# Fitting an antibody to a polar site on a YbaB/EbfC protein

A surface rich in glutamine, threonine and arginine is already well served by water, and a binder must replace the hydrogen bonds it displaces while finding little hydrophobic area to bury. This is the problem posed by a site on the YbaB/EbfC family nucleoid-associated protein of Glycomyces, where polar strands and helices surround a proline-containing loop.

Target sequence: MKEVEPMDAARQRLDEWKARMESHAADLAAANEELASVKATYQDPNGVVTITVDSSGNLTDLVLSTRVQRQAPEETARQIKDALAAAKRQAAQLTSEVAARRFGADSPTTKALTDYARSGLDPEES

Starting antibody Fv: VH: EVQLVESGGGVVQPGRSLRLSCAASEFSFRFHGMHWVRQAPGKGLEWVALIHQDESVKYYADSVKGRFTISRDNSKNTLYLQMNSLRAEDTAVYYCARDVIEPGSSGSGLAVWGQGTTVTVSS VL: EIVMTQSPAFMSATPGDKVNISCKASQDILNYVNWYQQKPGEAAIFIIQEASKLRPGISPRFSGSGYGTDFTLTINNIESEDAAYYFCLQTFDFPRTFGGGTKVEIK

Folding the sequences together gives this model.
Amino acid sequence: MKEVEPMDAARQRLDEWKARMESHAADLAAANEELASVKATYQDPNGVVTITVDSSGNLTDLVLSTRVQRQAPEETARQIKDALAAAKRQAAQLTSEVAARRFGADSPTTKALTDYARSGLDPEES
Amino acid sequence: EVQLVESGGGVVQPGRSLRLSCAASEFSFRFHGMHWVRQAPGKGLEWVALIHQDESVKYYADSVKGRFTISRDNSKNTLYLQMNSLRAEDTAVYYCARDVIEPGSSGSGLAVWGQGTTVTVSS
Amino acid sequence: EIVMTQSPAFMSATPGDKVNISCKASQDILNYVNWYQQKPGEAAIFIIQEASKLRPGISPRFSGSGYGTDFTLTINNIESEDAAYYFCLQTFDFPRTFGGGTKVEIK
């Protein structure tokens, strides 16, 4: 029966620890990438306006339907503003869901990410 | 691949209730409007209801308004149809369908359909 | 509610034919018409969006046209696999409404 020498046992534990740290770092990197790739698309019930925002709340896509030709420009502007606000709220909700799945629903990390997303994406009225 | 699976159909007497479920997978359920469509035996399609991405926004066909309630549970990726005061004319295959909300698209539609669940209302 | 009147209710076609299916709306609905194909015992398949836009993965033998109140689904070089029911759907207003359907048979 072959015993592992003390130096070989220590090297084995270091190798195992290093593998666990590399796996944890990969999981964290994957979580950060998923959070950074959050996008939300909102469309009103009749499809007049379709808006997409990214994880920072930037407007990355806006599509207007032919119905805008049958309404005042002011109504179209209002629908765009409403759709943008709704898309931002959805991006914040998606960020919260990703955080809960990756870090657990009750974790401090999930609460911090949710609070950050709400402050930057979900416009809170004063 | 996007999948929608209906369940909860069955045979019931007039006046009774049923609750249909539609389990969704392979897409971000919360960001799509969801529909119910029904088809009576040997008949055409009838749109029944929509629940929007904004869950408070709901629409119903006149034939079911006041009797049916559409709802969703985004944490379970599940769409529901509560059907009360069932009538013989509610007998149909009930399909759930996902809207078409795609970047670069302005159109509305029923992009993906489930295989349906059968509801029979008879005495 | 918007009534969608679809015609014919039934047609029989020979492989290679060009067939047209008509759908008329009771009011101006711009281009807010979708077309669906349904084979017996199956769920419908979305084939044409907004009157004329071919859905991804659908044969280019299908095309759609129309604006306002009159809409047409065209199947060029029809094949036996195209035997199905075809429905138009208006998405202009609620409640959403389907046409009555057209059964297409292939001889």

All structures and binding outcomes here are computed predictions, not measurements. Numbering is sequential along each chain. Antibody residues are marked heavy or light, and unmarked residues belong to the target. Each mutant is built on, and compared with, the best design so far, called the incumbent.

## Heavy P103G + S106D, light N31H + F94Y

Heavy Pro103 grazes the target's strands, heavy Ser106 rests on Ser65, light Asn31 hydrogen-bonds to Thr66, and light Phe94 lies against Pro45. The mutant ranks about level, and the incumbent stays. Light His31 keeps the Thr66 bond and light Tyr94 adds one to the Pro45 backbone, while both heavy positions loosen. Gains and losses plausibly cancel.

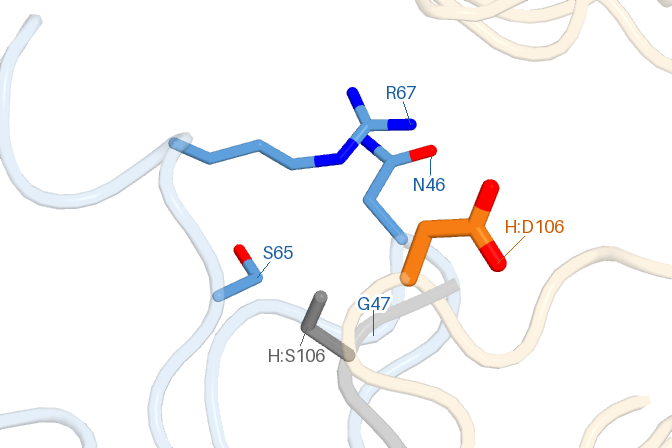
Heavy S106D near Gly47 and Ser65, with the old binder laid onto the new pose, the old side chain gray, the new one orange and target residues blue. In every panel, a dashed line is a polar contact in that particular model; the description keeps to bonds found in a majority of the models.

## Heavy S108F, light L30R + Y32W + F92Y

Heavy Ser108 skims Gln43 and Pro45, and all three light residues contact Arg67. Computed binding is essentially unchanged, so nothing is kept. Heavy Phe108 covers the Pro45 loop, light Trp32 bonds to Thr66, and light Tyr92 shifts to Arg70. However, light Arg30 leaves both target arginines, perhaps repelled, and light Asp28 loses its Arg70 salt bridge.

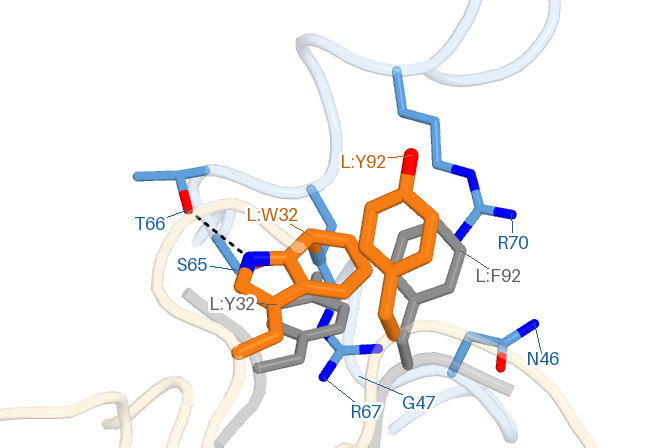
Light Y32W + F92Y beside Thr66, Arg67 and Arg70.

## Heavy I101V

Heavy Ile101, in CDR-H3, sits against Thr41 and Gln43. The mutant ranks higher and becomes the incumbent. Valine preserves both contacts with one carbon fewer, and new hydrogen bonds join heavy Gly107 to the Gly47 backbone and light Tyr32 to the Asn46 backbone. The smaller side chain may let neighbouring loops settle closer.

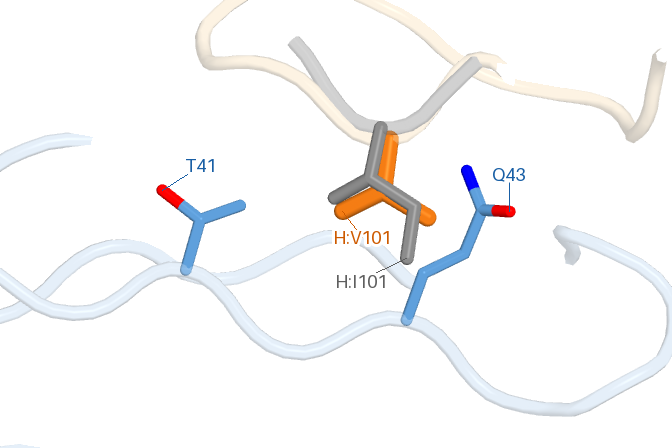
Heavy I101V with Thr41 and Gln43.

## Heavy V101L + S106G, light L30N + F92P

Heavy Val101 touches Thr41 and Gln43, heavy Ser106 meets Ser65, and light Leu30 and light Phe92 lean on Arg67. This combination comes out behind in the prediction. Heavy Leu101 retains its partners, but heavy Gly106 loosens, light Asn30 holds only Arg70, and light Pro92 loses a backbone bond to Arg67. Weaker support for Arg67 may contribute, as may the lost bond from heavy Ser105 to Thr50.

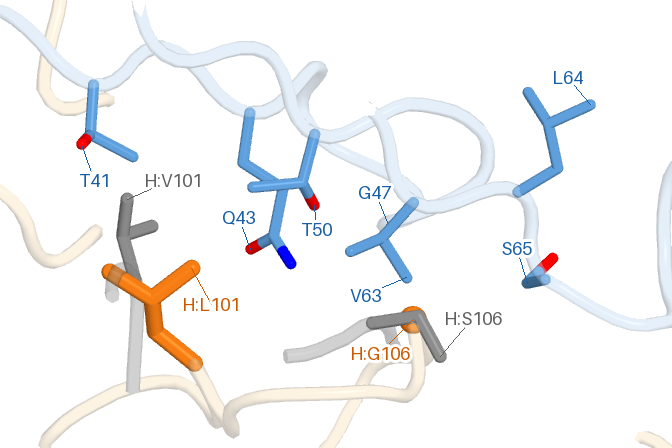
Heavy S106G + V101L near Thr41, Gln43 and Ser65.

## Heavy R30S + H52W + S108T, light L30D

Heavy Arg30 pairs with Glu97, heavy His52 contacts Tyr42, Gln43 and Pro45, heavy Ser108 brushes the Pro45 loop, and light Leu30 lies against Arg67 and Arg70. Computed binding goes up, and all four mutations are carried forward.

Heavy Trp52 spreads from Tyr42 to Pro45, while light Asp30 forms a hydrogen bond to Thr66 and a salt bridge to Arg70. Heavy Ser30 bonds to Gln93, and heavy Thr108 stays peripheral. A broader ring on the loop and an acid beside an arginine are both plausible causes, though neither is isolated.

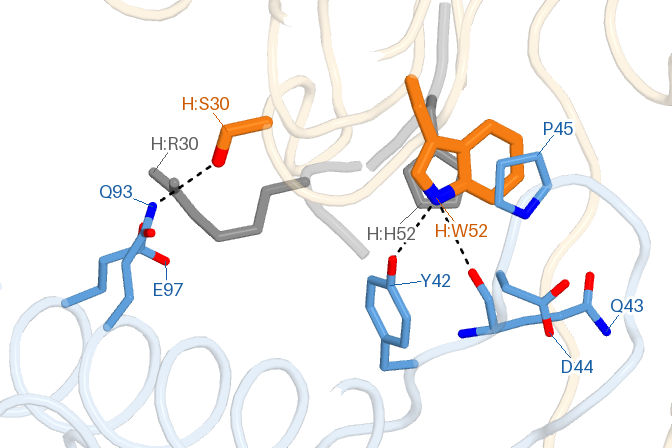
Heavy H52W + R30S with Tyr42, Pro45, Gln93 and Glu97.

## Heavy S30Q + P103L + S105N, light D93L

Heavy Ser30 bonds to Gln93, and the heavy Ser105 backbone to Gln43 and Thr50, whereas heavy Pro103 and light Asp93 are marginal. The mutant scores below the incumbent. Heavy Leu103 reaches Thr52, but light Leu93 finds no partner, and the bonds of both serines disappear. The added packing seems a poor exchange for them.

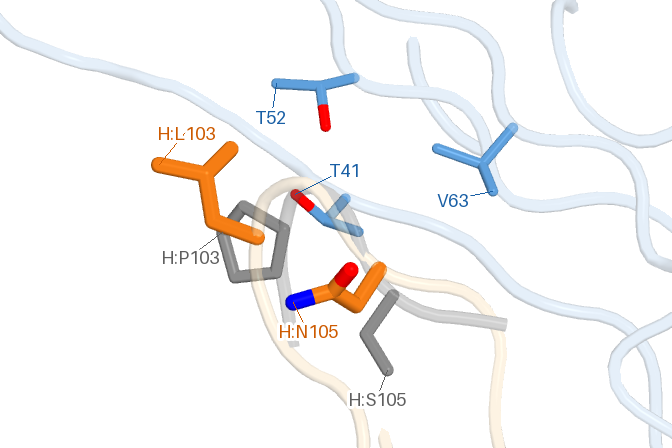
Heavy S105N + P103L near Thr41, Thr52 and Val63.

## Heavy S28K + F31R, light D30E + F92W

Heavy Ser28 skims Glu97, heavy Phe31 covers Gln90, Gln93 and Leu94, and both light residues engage Arg70. These mutations are expected to hurt. Light Glu30 keeps the salt bridge and light Trp92 adds Arg67, but heavy Lys28 has no steady contact, and heavy Arg31 trades the glutamines for a Glu97 salt bridge. An ion pair may not compensate for aromatic cover of this helix.

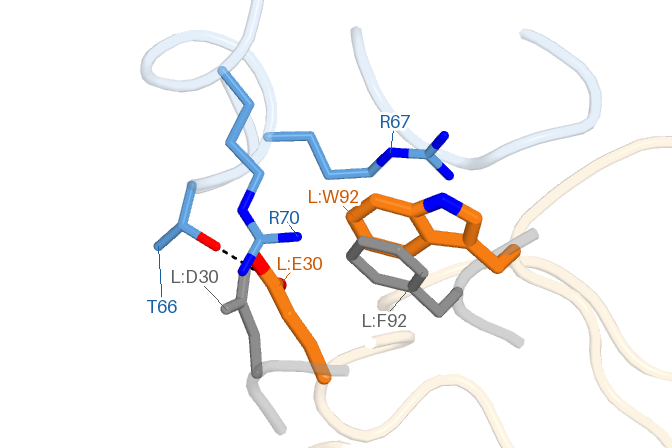
Light F92W + D30E beside Thr66, Arg67 and Arg70.

## Heavy S30T + G107K, light Y32T + F94L

Heavy Ser30 bonds to Gln93 and heavy Gly107 to Gln43, while light Tyr32 spans Ser65 to Arg67 and light Phe94 meets Pro45 and Asn46. The mutant ranks lower. Heavy Lys107 preserves its backbone bond, but the other three replacements lose most or all of their contact. Probably the smaller light-chain residues cannot reach where the rings do.

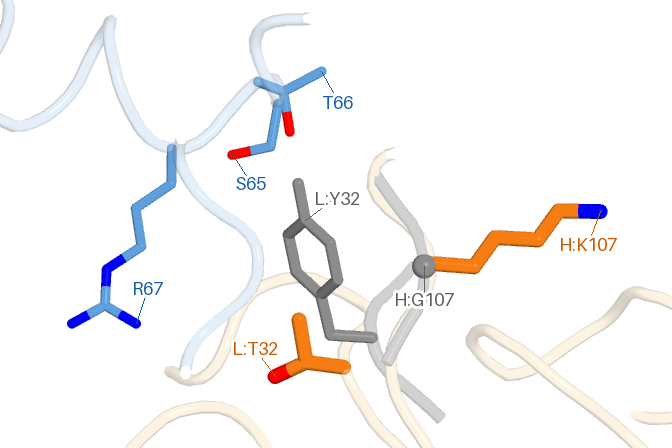
Light Y32T + heavy G107K, shown with Ser65, Thr66 and Arg67.

## Heavy V57K + D99Q, light T91A + F94S

Heavy Val57 grazes Pro45, heavy Asp99 has no steady partner, the light Thr91 backbone bonds to Arg67, and light Phe94 rests on Pro45 and Asn46. The mutant comes out ahead in the prediction and replaces the incumbent.

Heavy Gln99 now lies against Pro45, bonding to its backbone and to Gln43. An amide can donate hydrogen bonds where a carboxylate cannot, which may explain part of the gain. Light Ser94 bonds to Asn46, and light Ala91 keeps the backbone link. Heavy Lys57 approaches the like-charged Arg78, so it may simply be tolerated.

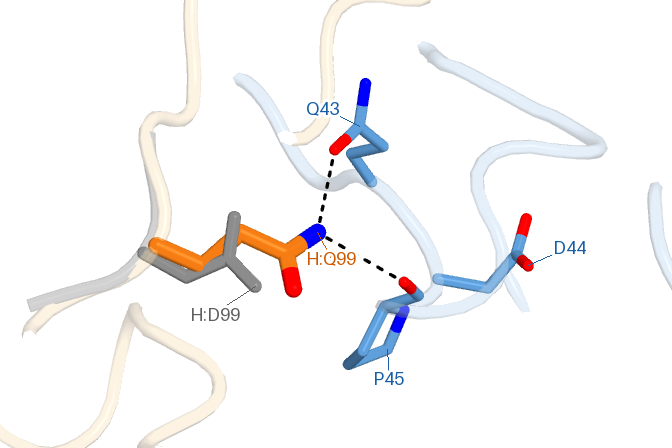
Heavy D99Q beside Gln43, Asp44 and Pro45.

## Heavy F31L + G107E, light D28N + Y32H

Heavy Phe31 covers the Gln90 helix, heavy Gly107 bonds to Gln43, light Asp28 skims Arg70, and light Tyr32 holds Thr66 and Arg67. Computed binding goes down. Most contacts survive, although heavy Leu31 misses Gln93 and heavy Ser105 loses Gln43. Since new bonds also appear, the contacts give no clear explanation.

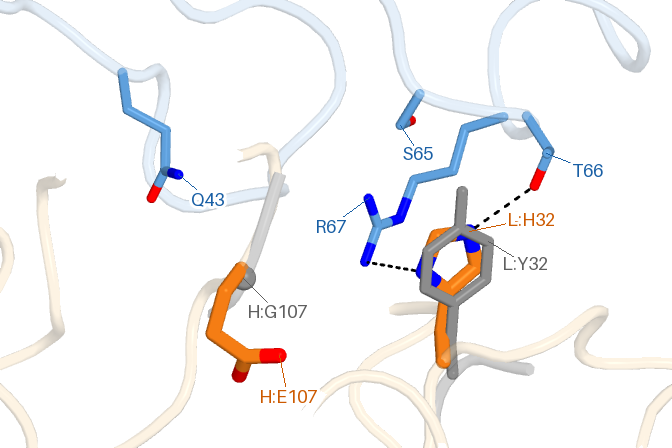
Light Y32H + heavy G107E with Gln43, Thr66 and Arg67.

## Heavy Y59L

Heavy Tyr59, in CDR-H2, lies against Asn46 and hydrogen-bonds to it. The leucine mutant scores below the incumbent. Shorter and lacking a hydroxyl, heavy Leu59 scarcely reaches Asn46. As this mutation stands alone, it suggests fairly directly that tyrosine's reach, polarity or both matter.

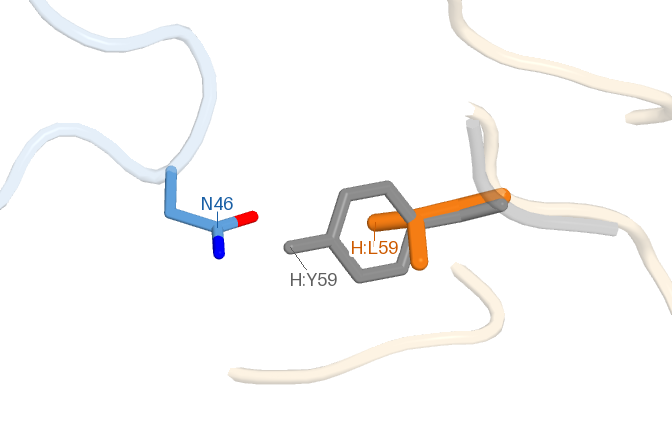
Heavy Y59L next to Asn46.

## Heavy S30R + F31M, light D30G + R96K

Heavy Ser30 and heavy Phe31 face the Gln90 helix, light Asp30 holds Thr66 and Arg70, and light Arg96 bonds to the Pro45 backbone. The mutant ranks far lower. Heavy Arg30 touches Gln93, but heavy Met31 retains only Gln90, light Gly30 disengages, and light Lys96 loses its bond. Weakening three separate patches together probably explains the size of the fall.

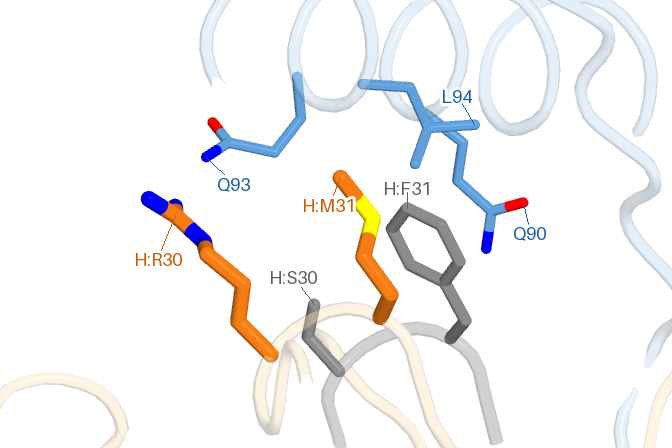
Heavy F31M + S30R with Gln90, Gln93 and Leu94.

## Heavy G33P + S105I + S106Y + T108R

Heavy Ser105 bonds to Gln43 and Thr50, while the other three residues make only glancing contact around the Pro45 loop. Computed binding drops sharply. Heavy Pro33 meets Pro45, heavy Tyr106 meets Val63, and heavy Arg108 bonds to the loop backbone. Yet heavy Ile105 loses Thr50 and heavy Tyr59 loses its Asn46 bond, suggesting that the added bulk displaces more useful interactions.

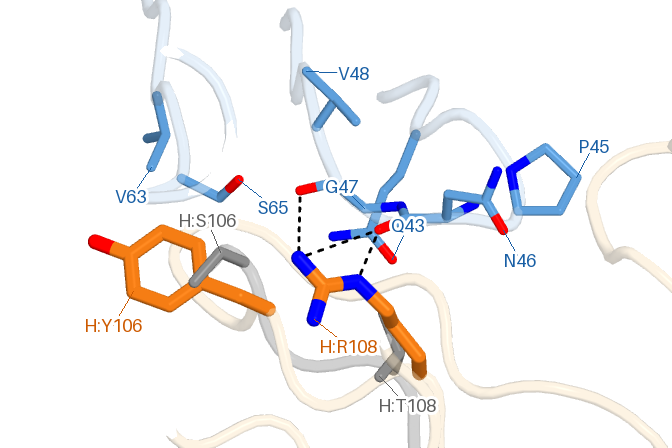
Heavy T108R + S106Y near Asn46, Gly47 and Val63.

## Heavy S105T + S106P + A111D, light Y32V

Heavy Ser105 links Gln43 and Thr50, heavy Ser106 skims the surface, heavy Ala111 has no steady contact, and light Tyr32 engages Thr66 and Arg67. The prediction is roughly a tie, leaving the incumbent in place. Heavy Thr105 keeps Thr50, heavy Pro106 settles on Val63 and Ser65, heavy Asp111 stays clear, and light Val32 keeps only Arg67. New packing may offset the lost hydrogen bonds.

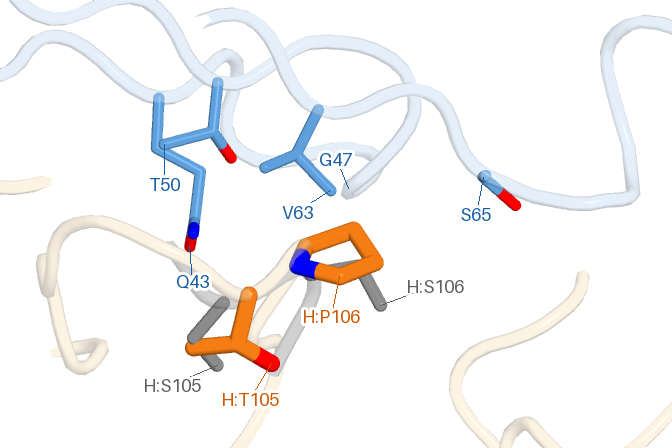
Heavy S106P + S105T beside Thr50, Val63 and Ser65.

## Heavy P103L + S105L, light D30N + Y32A

Heavy Pro103 rests on Thr41, heavy Ser105 bonds to Gln43 and Thr50, and the two light residues share Thr66, Arg67 and Arg70. The mutant comes out far behind in the prediction. Heavy Leu103 adds Asp61, but heavy Leu105 loses Thr50, light Asn30 replaces the salt bridge with a hydrogen bond, and light Ala32 loses contact. These losses in both chains likely compound.

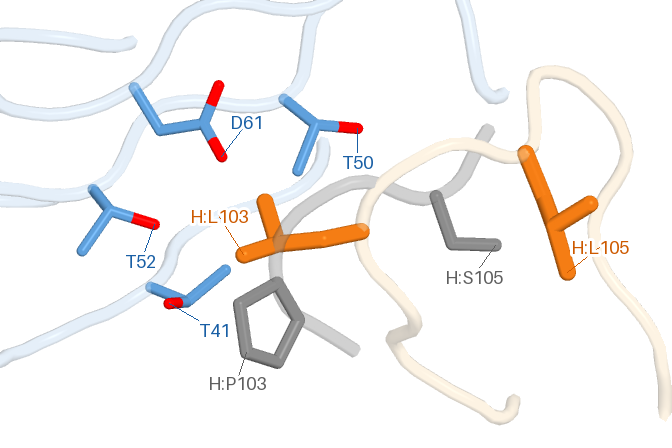
Heavy S105L + P103L with Thr41, Thr50 and Asp61.

## What the target wants from a binder

The best design ranks far above the start and has a confidently predicted interface. It carries heavy R30S + H52W + V57K + D99Q + I101V + S108T and light L30D + T91A + F94S.

Final sequence: VH: EVQLVESGGGVVQPGRSLRLSCAASEFSFSFHGMHWVRQAPGKGLEWVALIWQDESKKYYADSVKGRFTISRDNSKNTLYLQMNSLRAEDTAVYYCARQVVEPGSSGTGLAVWGQGTTVTVSS VL: EIVMTQSPAFMSATPGDKVNISCKASQDIDNYVNWYQQKPGEAAIFIIQEASKLRPGISPRFSGSGYGTDFTLTINNIESEDAAYYFCLQAFDSPRTFGGGTKVEIK

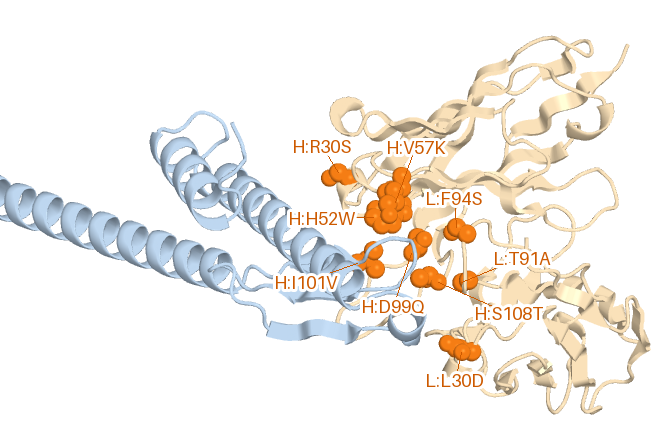
The final complex, with the target pale blue, the binder pale orange and side chains that differ from the start as orange spheres.

Around the Pro45 loop, the predictions favor aromatic surface combined with hydrogen bonding, supplied by heavy Trp52, heavy Tyr59, heavy Gln99, light Ser94 and light Arg96. Against the strands, they favor a compact CDR-H3, with valine at heavy 101 and serine or threonine at heavy 105, whose backbone reaches Thr50. On the helices, they favor heavy Phe31 over Leu94, the short acid light Asp30 beside Arg70, and light Tyr32 against Arg67, although tryptophan and valine replace that tyrosine in mutants that tie.

The predictions disfavor combinations that crowd CDR-H3, remove the charge at light 30 or take light 32 out of contact. Only heavy 101 and heavy 59 are tested singly, so the other preferences remain inferences from grouped mutations.